A lone tyrosine, the only aromatic residue in a site rich in lysine and arginine, marked the surface studied on a plasmid stabilisation system protein from Shewanella. The binder was a nanobody. All structures and binding outcomes were predicted by a computer model, not measured.

Target sequence: MNNALEILYTEAFKADVKIAINWKSKVIGLAEARDLIKGLLRDIDNQIRLFPESGSQIDFVPIGVHYSALLKGDYRAVYKIEQDSSGKMTIYLLMFCHQRMDYQTLMRQRHMMKIMNK

Starting nanobody: QVQLVESGGGLVQPGGSLRLSCAASGFNIGNRLMGWYRQAPGKQRELVARFIPGLFAEYADSVKGRFTISGDNAKNTVYLQMNSLKPEDTAVYYCNAGTFGRSSGANAPDYWGQGTQVTVSS

A model of the two together, with the target as the first chain:
């Protein structure tokens, strides 16, 4: 693999992680929740670097936009892959949520809000 | 063009403090995993601290409670506050914009500064 790959943690993704830590901490304590979710982020980062296209496709997004989702433990990360003309791949981590949440509806709502606000 | 420039190293007595700075250009530190590594003479480079700015930090056991990583997104600068310094902290300290995990065979761009020398000696 000769092409560079970068993973960028968006502000929305980071906010979602903080919310997830807060909710999990009510069950297992703050230190333990931080350690658990830090480990999940490490696993997500590793899998994306090895197999960036292995995530499940989100089929209802607008034409020309490709979103992927990975499940790790009880949580899901939603990300987008962009590749420039030099072959550099940039991965944007967009959303992090519990597996029980309807992540496809949430991602659609966030995407539509972006379009309307522009 | 990506560049990381460390500063703030020097000679300090045991028990003293130093604050290292890493000024980044060509990218935004706020959406990346940022870290500090060190290399003592005759040893391999080792992780000291890393964080995703605004989330949480991770520290080597040998520096927990003494060192603090932080960032200033407006200045695009990462810091390492080093307190209660010991002779075994003597090393060249490197700033890094790199990977959160370790992944065999991945071509992840790792960006390194030139390093800043920290010497703890009486």
């Amino acid at each position: 693999m000769n092409n560079a790959l970068e993973i960028l943690y968006t502000e929305a993704f980071k906010a979602d992680v903080k919310i997830a830590i807060n909710w999990k901490s009510k069950v297992i304590g703050l230190a333990e929740a931080r350690d658990l979710i830090k480990g999940l982020l490490r696993d997500i980062d590793n899998q994306i670097r090895l197999f960036p296209e292995s995530g499940s496709q989100i089929d209802f997004v607008p034409i020309g936009v490709h979103y992927s989702a990975l499940l790790k433990g009880d949580y899901r990360a939603v990300y987008k892959i962009e590749q420039d003309s030099s072959g550099k791949m940039t991965i944007y981590l967009l959303m992090f949520c519990h597996q029980r949440m309807d992540y496809q509806t949430l991602m659609r709502q966030r995407h539509m809000m972006k379009i309307m606000n522009k | 063009q990506v560049q990381l420039v460390e500063s703030g190293g020097g000679l300090v007595q045991p028990g003293g403090s130093l604050r290292l700075s890493c000024a980044a250009s060509g990218f935004n530190i706020g959406n990346r995993l940022m870290g500090w590594y060190r290399q003592a003479p005759g040893k391999q480079r080792e992780l000291v601290a890393r964080f995703i700015p605004g989330l949480f930090a991770e520290y080597a056991d040998s520096v927990k409670g003494r060192f603090t990583i932080s960032g200033d997104n407006a200045k695009n600068t990462v810091y390492l506050q080093m307190n209660s310094l010991k002779p075994e902290d003597t090393a060249v300290y490197y700033c890094n914009a790199g990977t959160f995990g370790r992944s065999s065979g991945a071509n992840a761009p790792d960006y390194w500064g030139q390093g800043t020398q920290v010497t703890v000696s009486s």

That tyrosine, Y9, lay on a target strand met by the nanobody's CDR1 loop, while CDR2 and CDR3 reached the neighbouring helices. Residues were numbered sequentially along each chain, not by an antibody scheme. Each step made swaps in the baseline, the best design so far.

## Step 1: R32Y, I52Y, F56Y, S104N

Binder R32 formed a salt bridge with target E6, I52 rested on target Y9, F56 lay against target I21, K38 and L41, and S104 grazed target L50. The swaps were predicted to impair binding severely. The complex could not be modelled reliably; a lost charge pair or crowding by the tyrosines may have contributed.

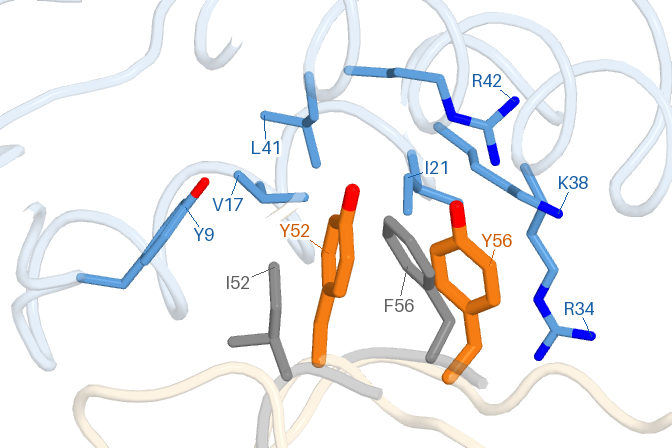
F56Y and I52Y, old side chains gray and new ones orange, with target residues including Y9, K38 and L41 in blue. Each close-up shows one of several predicted models, with close polar atoms joined by dashes; the text goes by what most predictions agree on, which may be fewer bonds.

## Step 2: G54L, G101S

The backbone of binder G54 hydrogen-bonded to target K18, while G101 skimmed target R42, D45 and N46. A large predicted loss followed. No dependable structure emerged, though CDR2 may have needed glycine's backbone freedom.

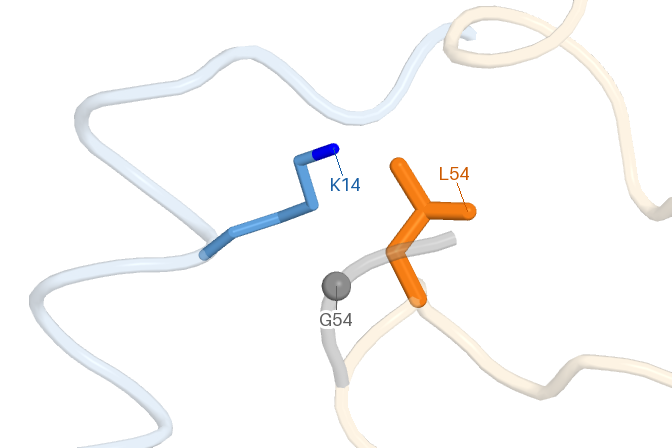
G54L laid onto the earlier pose beside target K14.

## Step 3: L55E, N107F

Binder L55 nestled against target K14, V17 and K18, and N107 brushed the target's N-terminus. This variant ranked far worse. Its placement was uncertain, but glutamate plausibly suited the valine and the lysines' hydrocarbon stems poorly, despite their positive tips.

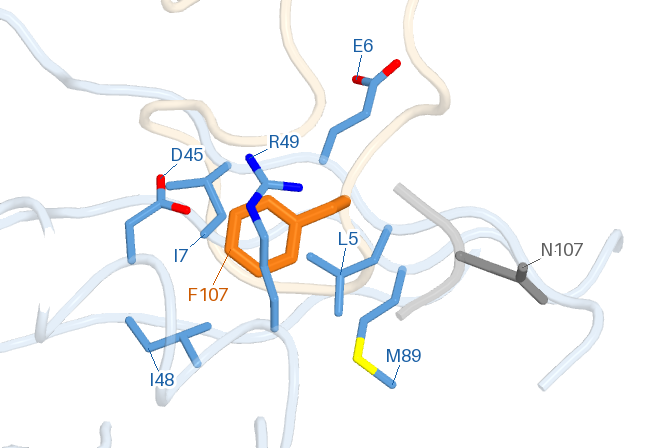
N107F laid onto the earlier pose near target L5, I7 and R49.

## Step 4: T99W

In CDR3, T99 leaned on target R49. With tryptophan, predicted binding was essentially unchanged, and the swap was dropped. The ring met the same arginine, suggesting room for bulk but little reward.

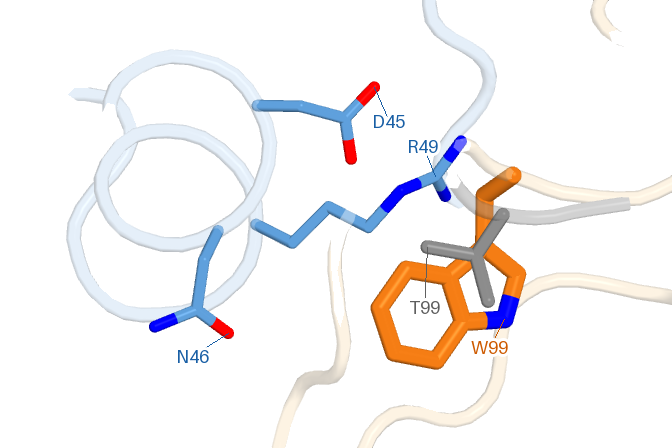
T99W beside target D45, N46 and R49.

## Step 5: R50H, L55F, F56Y, G101D

Binder R50 sat near the like-charged target R42, L55 and F56 covered the target helices, and G101 lay by target D45. The predicted loss was large. Without a trustworthy pose the cause stayed open: larger CDR2 side chains or an acid near target D45 could have outweighed any relief of repulsion.

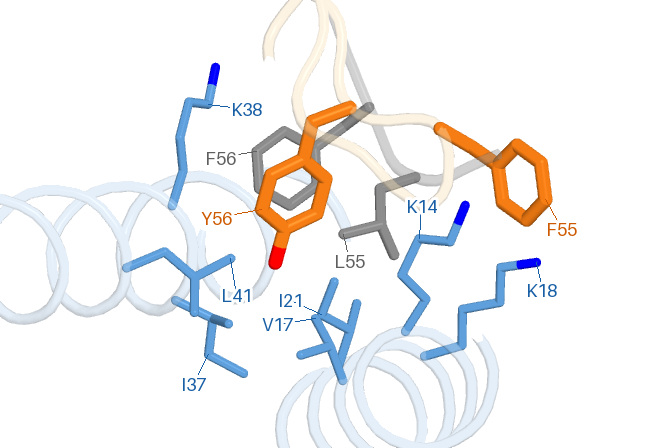
F56Y and L55F laid onto the earlier pose near target V17, K18, K38 and L41.

## Step 6: A106R

A106 in CDR3 had no lasting contact with the target. Its replacement ranked about level and was not kept. The arginine reached target N3, a loop contact perhaps too peripheral to matter.

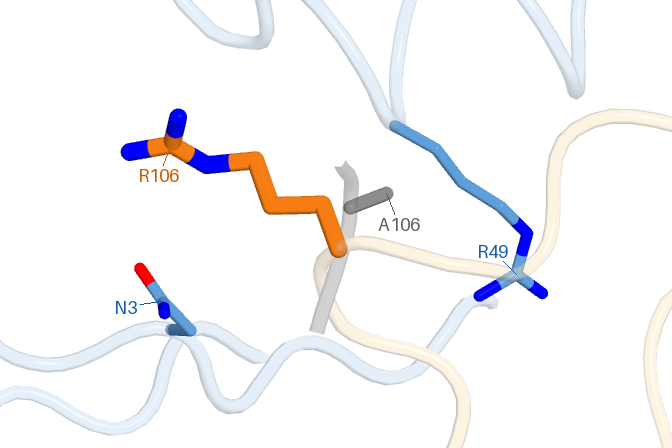
A106R with target N3 and R49.

## Step 7: G30I, L55W

Binder G30 hydrogen-bonded through its backbone to target K14, which binder L55 also touched. Together the swaps were predicted to impair binding greatly. The model found no convincing arrangement, possibly because both added bulk around the same lysine.

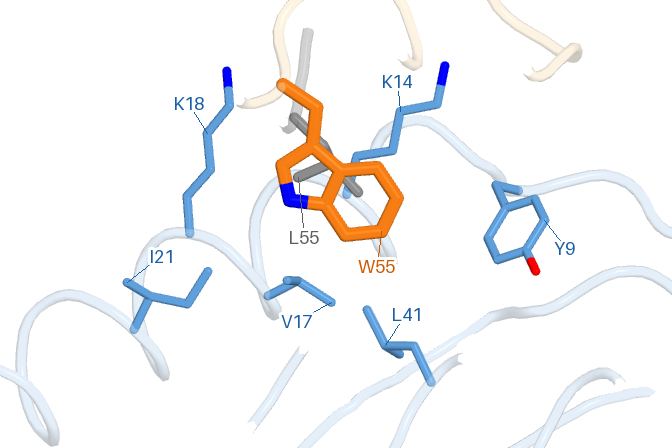
L55W near target K14, V17 and K18.

## Step 8: L33I

L33 in CDR1 lacked a steady target partner. Isoleucine brought a predicted gain and entered the baseline. It packed against target Y9, while binder L55 and F56 picked up contacts with target R34. Branching nearer the backbone probably put nonpolar surface within reach of the tyrosine ring.

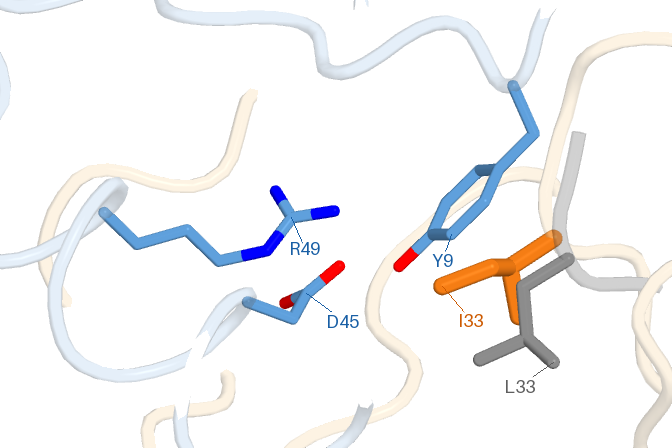
L33I with target Y9, D45 and R49.

## Step 9: F100L, R102T, S103I, P109I

Within CDR3, F100 lay across target K38, L41, R42 and D45. Binder R102 hydrogen-bonded through its backbone to target N46, which S103 grazed, and P109 covered target A4 and L5. The set was predicted to improve binding and was carried forward.

Binder L100 and T102 preserved most of the old contacts, I103 spread over target N46, R49 and L50, and I109 paired backbones with target L5. Unlike proline, isoleucine has an amide hydrogen to donate. That bond and the wider packing probably helped, though no swap was isolated.

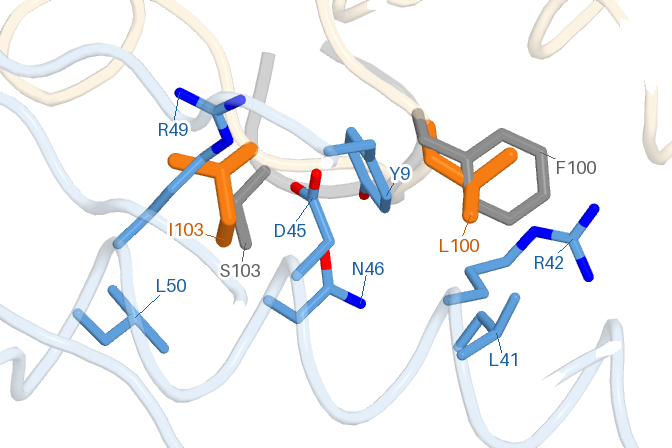
F100L and S103I along target L41, R42, N46 and L50.

## Step 10: G30R, R32Q, G101N, Y111R

Binder G30 bonded to target K14, and R32 engaged target E6 and L8. Binder G101 lightly met the helix around target D45, as Y111 did target E6 and K88. The combination ranked worse. Binder R30 and R111 formed salt bridges with target E11 and E6 respectively, but Q32 kept only a hydrogen bond to target E6, and R111 approached target K88. Lost packing and like-charge repulsion may have outweighed the new pairs.

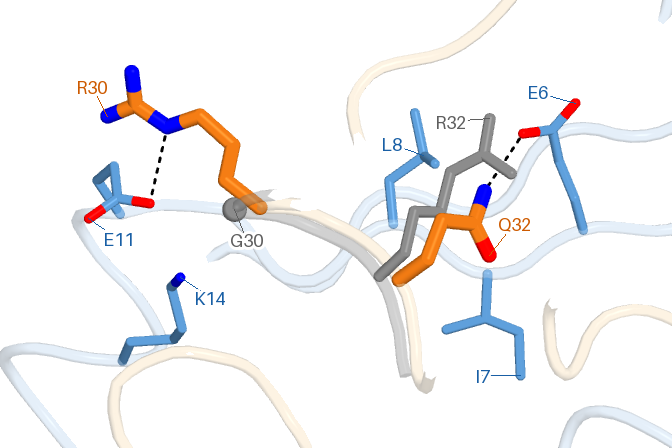
G30R and R32Q near target E6, L8, E11 and K14.

## Step 11: N31S, I52L

Binder N31 touched target L8 and paired backbones with target Y9, while I52 contacted target Y9 and K14. The result was a predicted gain, and both swaps joined the baseline. Their own contacts persisted, offering no direct explanation. Elsewhere, binder E58 gained a salt bridge to target K38 and T99 hydrogen-bonded to target D45 and R49, suggesting a subtle reseating.

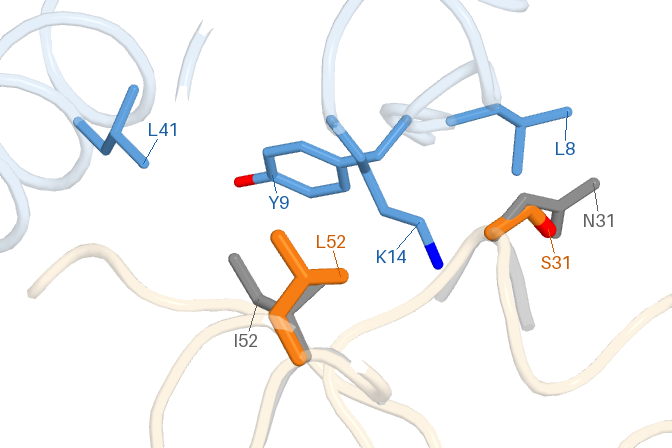
N31S and I52L around target L8, Y9 and K14.

## Step 12: G30L, A108T

Binder G30 still held target K14 through its backbone, and A108 sat at the fringe of target L5 and R49. Predicted binding fell sharply. Binder L30 reached target E11 and T108 met target R49, but T99 lost its hydrogen bonds to the target. The extra bulk may have shifted the loops.

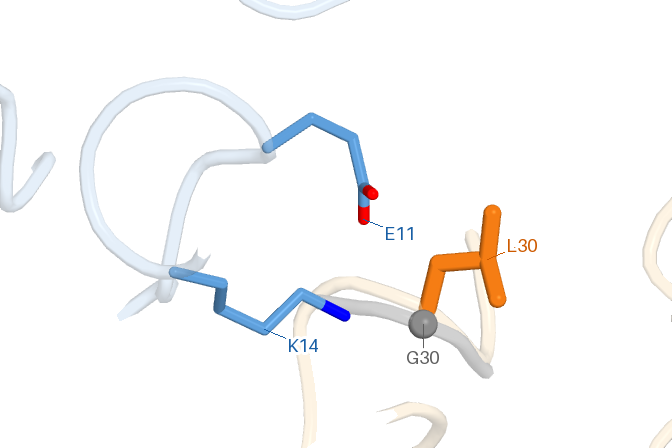
G30L beside target E11 and K14.

## Step 13: I33V, G101T

Binder I33 rested on target Y9, and the G101 backbone bonded to target D45. The ranking hardly moved, so the baseline stood. Binder V33 only skimmed the tyrosine, whereas T101 hydrogen-bonded to target N46 and leaned on target R49. These effects may have cancelled.

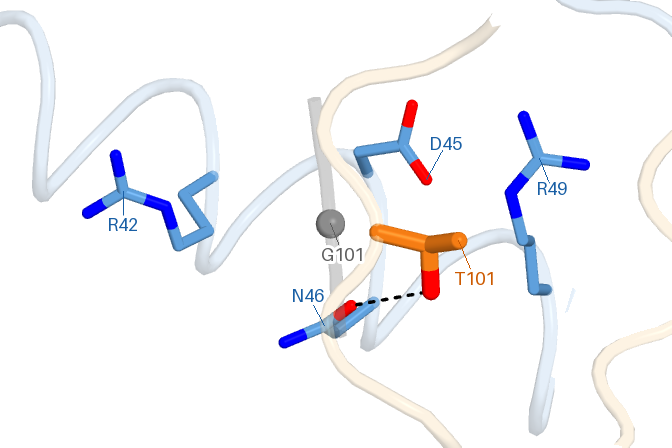
G101T among target R42, D45, N46 and R49.

## Step 14: I33G, P53V, F56Y, T99S

Binder I33 contacted target Y9, the P53 backbone bonded to target K14, F56 covered target K38 and L41, and T99 bonded to target D45 and R49. These swaps gave a large predicted loss. Binder V53 and Y56 retained their partners and S99 rested on target R49, but G33 left the tyrosine and L100 slipped off target L41 and R42. Poorer central packing was a plausible cause.

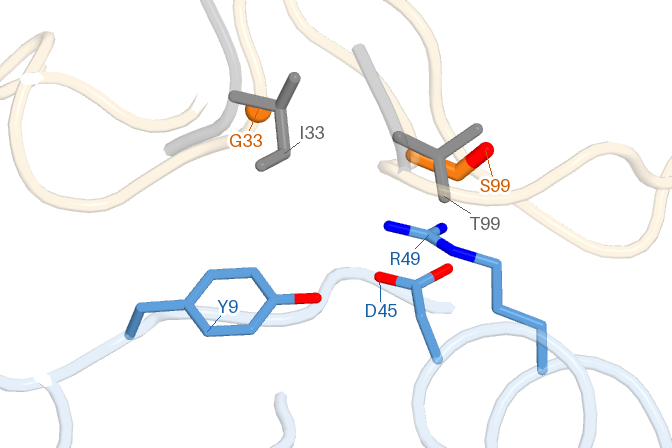
T99S and I33G with target Y9, D45 and R49.

## Step 15: S31G, L52F

Binder S31 touched target L8 and the backbone of target Y9, and L52 lay against target Y9 and K14. The pair ranked far worse. Binder G31 kept its backbone bond but lost target L8, while F52 retained both partners. A looser CDR1 or an oversized ring could have been responsible.

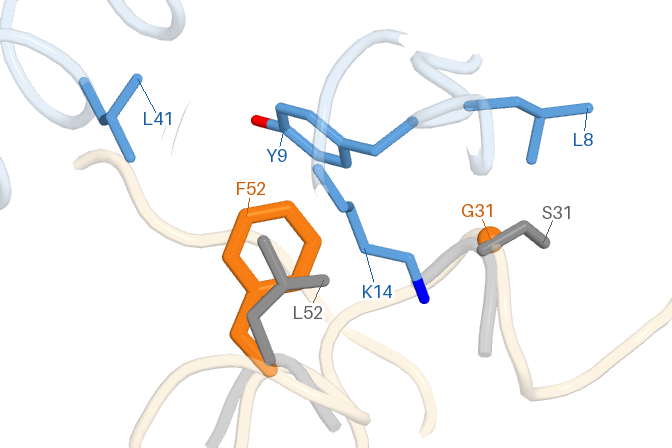
L52F and S31G near target L8, Y9 and K14.

## Step 16: S31T, G101A, I103F, I109G

Binder S31 paired with target Y9, G101 bonded to target D45, I103 covered target N46 and L50, and I109 fitted against target A4, L5, E6 and K88. The swaps were predicted to impair binding heavily. Binder T31 preserved its contacts and A101 met target N46, but F103 disengaged and G109 made only a backbone bond to target N2. CDR3 had probably lost its nonpolar anchoring at both places.

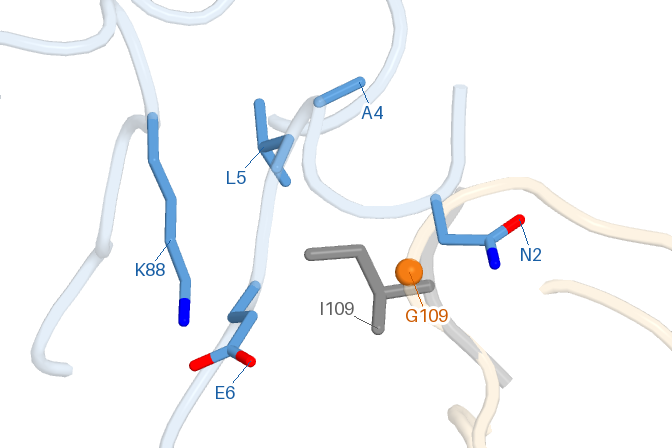
I109G with target N2, A4, L5, E6 and K88.

## Step 17: T99I, I109L

Binder T99 hydrogen-bonded to target D45 and R49, and I109 lay along the target's N-terminal strand. Predicted binding held roughly steady, and neither swap was adopted. Binder I99 packed against target R49, while L109 retained only target A4 and K88. The threonine's bonds thus seemed dispensable, and leucine an adequate substitute at 109.

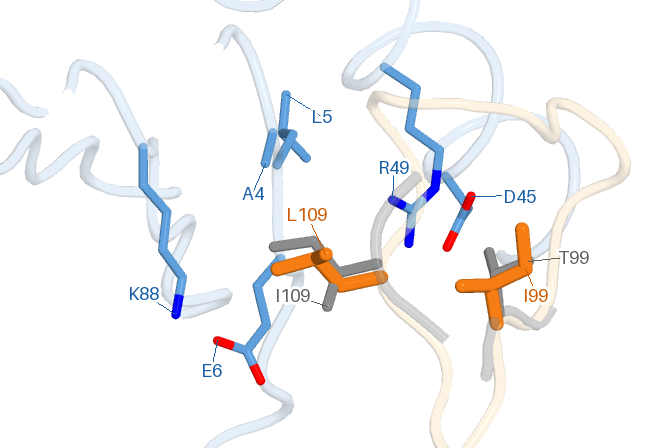
I109L and T99I near target A4, D45, R49 and K88.

## Step 18: L55I, T99S, S104P, A108S

Binder L55 touched target K14, V17 and K18, T99 bonded to target D45 and R49, S104 had no stable partner, and A108 brushed target L5 and R49. This design ranked better and became the baseline. Binder I55 kept both lysines, S99 loosened its contacts, P104 stayed clear, and S108 hydrogen-bonded to target R49. The new bond or a proline-stiffened loop may have helped, but their contributions could not be separated.

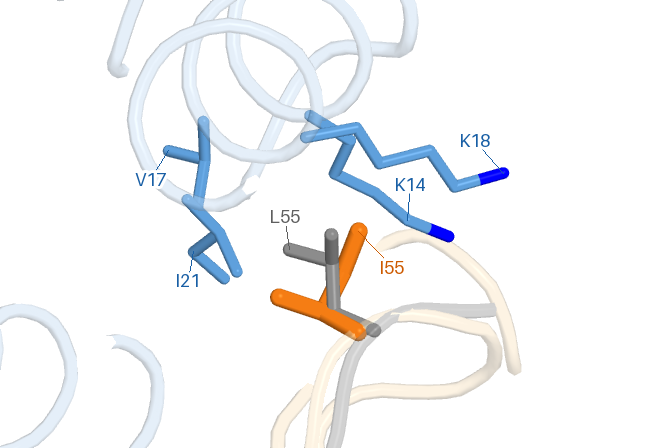
L55I against target K14, V17, K18 and I21.

## What the target wanted

The design from step 18 was the best overall and ranked far better than the start.

Final nanobody: QVQLVESGGGLVQPGGSLRLSCAASGFNIGSRIMGWYRQAPGKQRELVARFLPGIFAEYADSVKGRFTISGDNAKNTVYLQMNSLKPEDTAVYYCNAGSLGTIPGANSIDYWGQGTQVTVSS

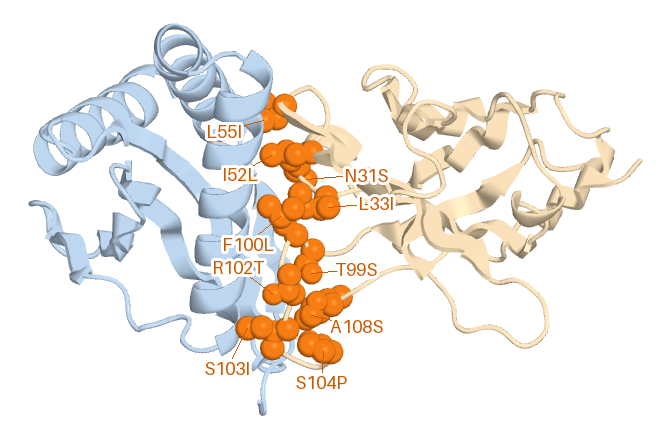
The final complex, with the target pale blue, the binder pale orange and side chains differing from the start as orange spheres.

The predictions favored medium-sized aliphatic side chains on the binder: I33 and L52 around target Y9, I55 against target K14 and K18, L100 and I103 along the helix from target L41 to L50, and isoleucine or leucine at 109 by the N-terminal strand. Binder F56 supplied an aromatic face for target K38 and L41. Of the retained swaps, only L33I was tested alone.

Polar contacts framed this packing. The favored design paired binder R32 with target E6 and binder E58 with target K38 and R42. It also placed small hydrogen-bonding residues, S31, T102 and S108, at target Y9, N46 and R49 respectively. Binder position 99 tolerated varied side chains.

The predictions argued against enlarging binder G30 or G54, replacing R32, putting aromatics at 52 or 55, an acid at 55 or tyrosine at 56, and cutting 31, 33 or 109 back to glycine. Each of those cautions rested on combined swaps and so remained an inference.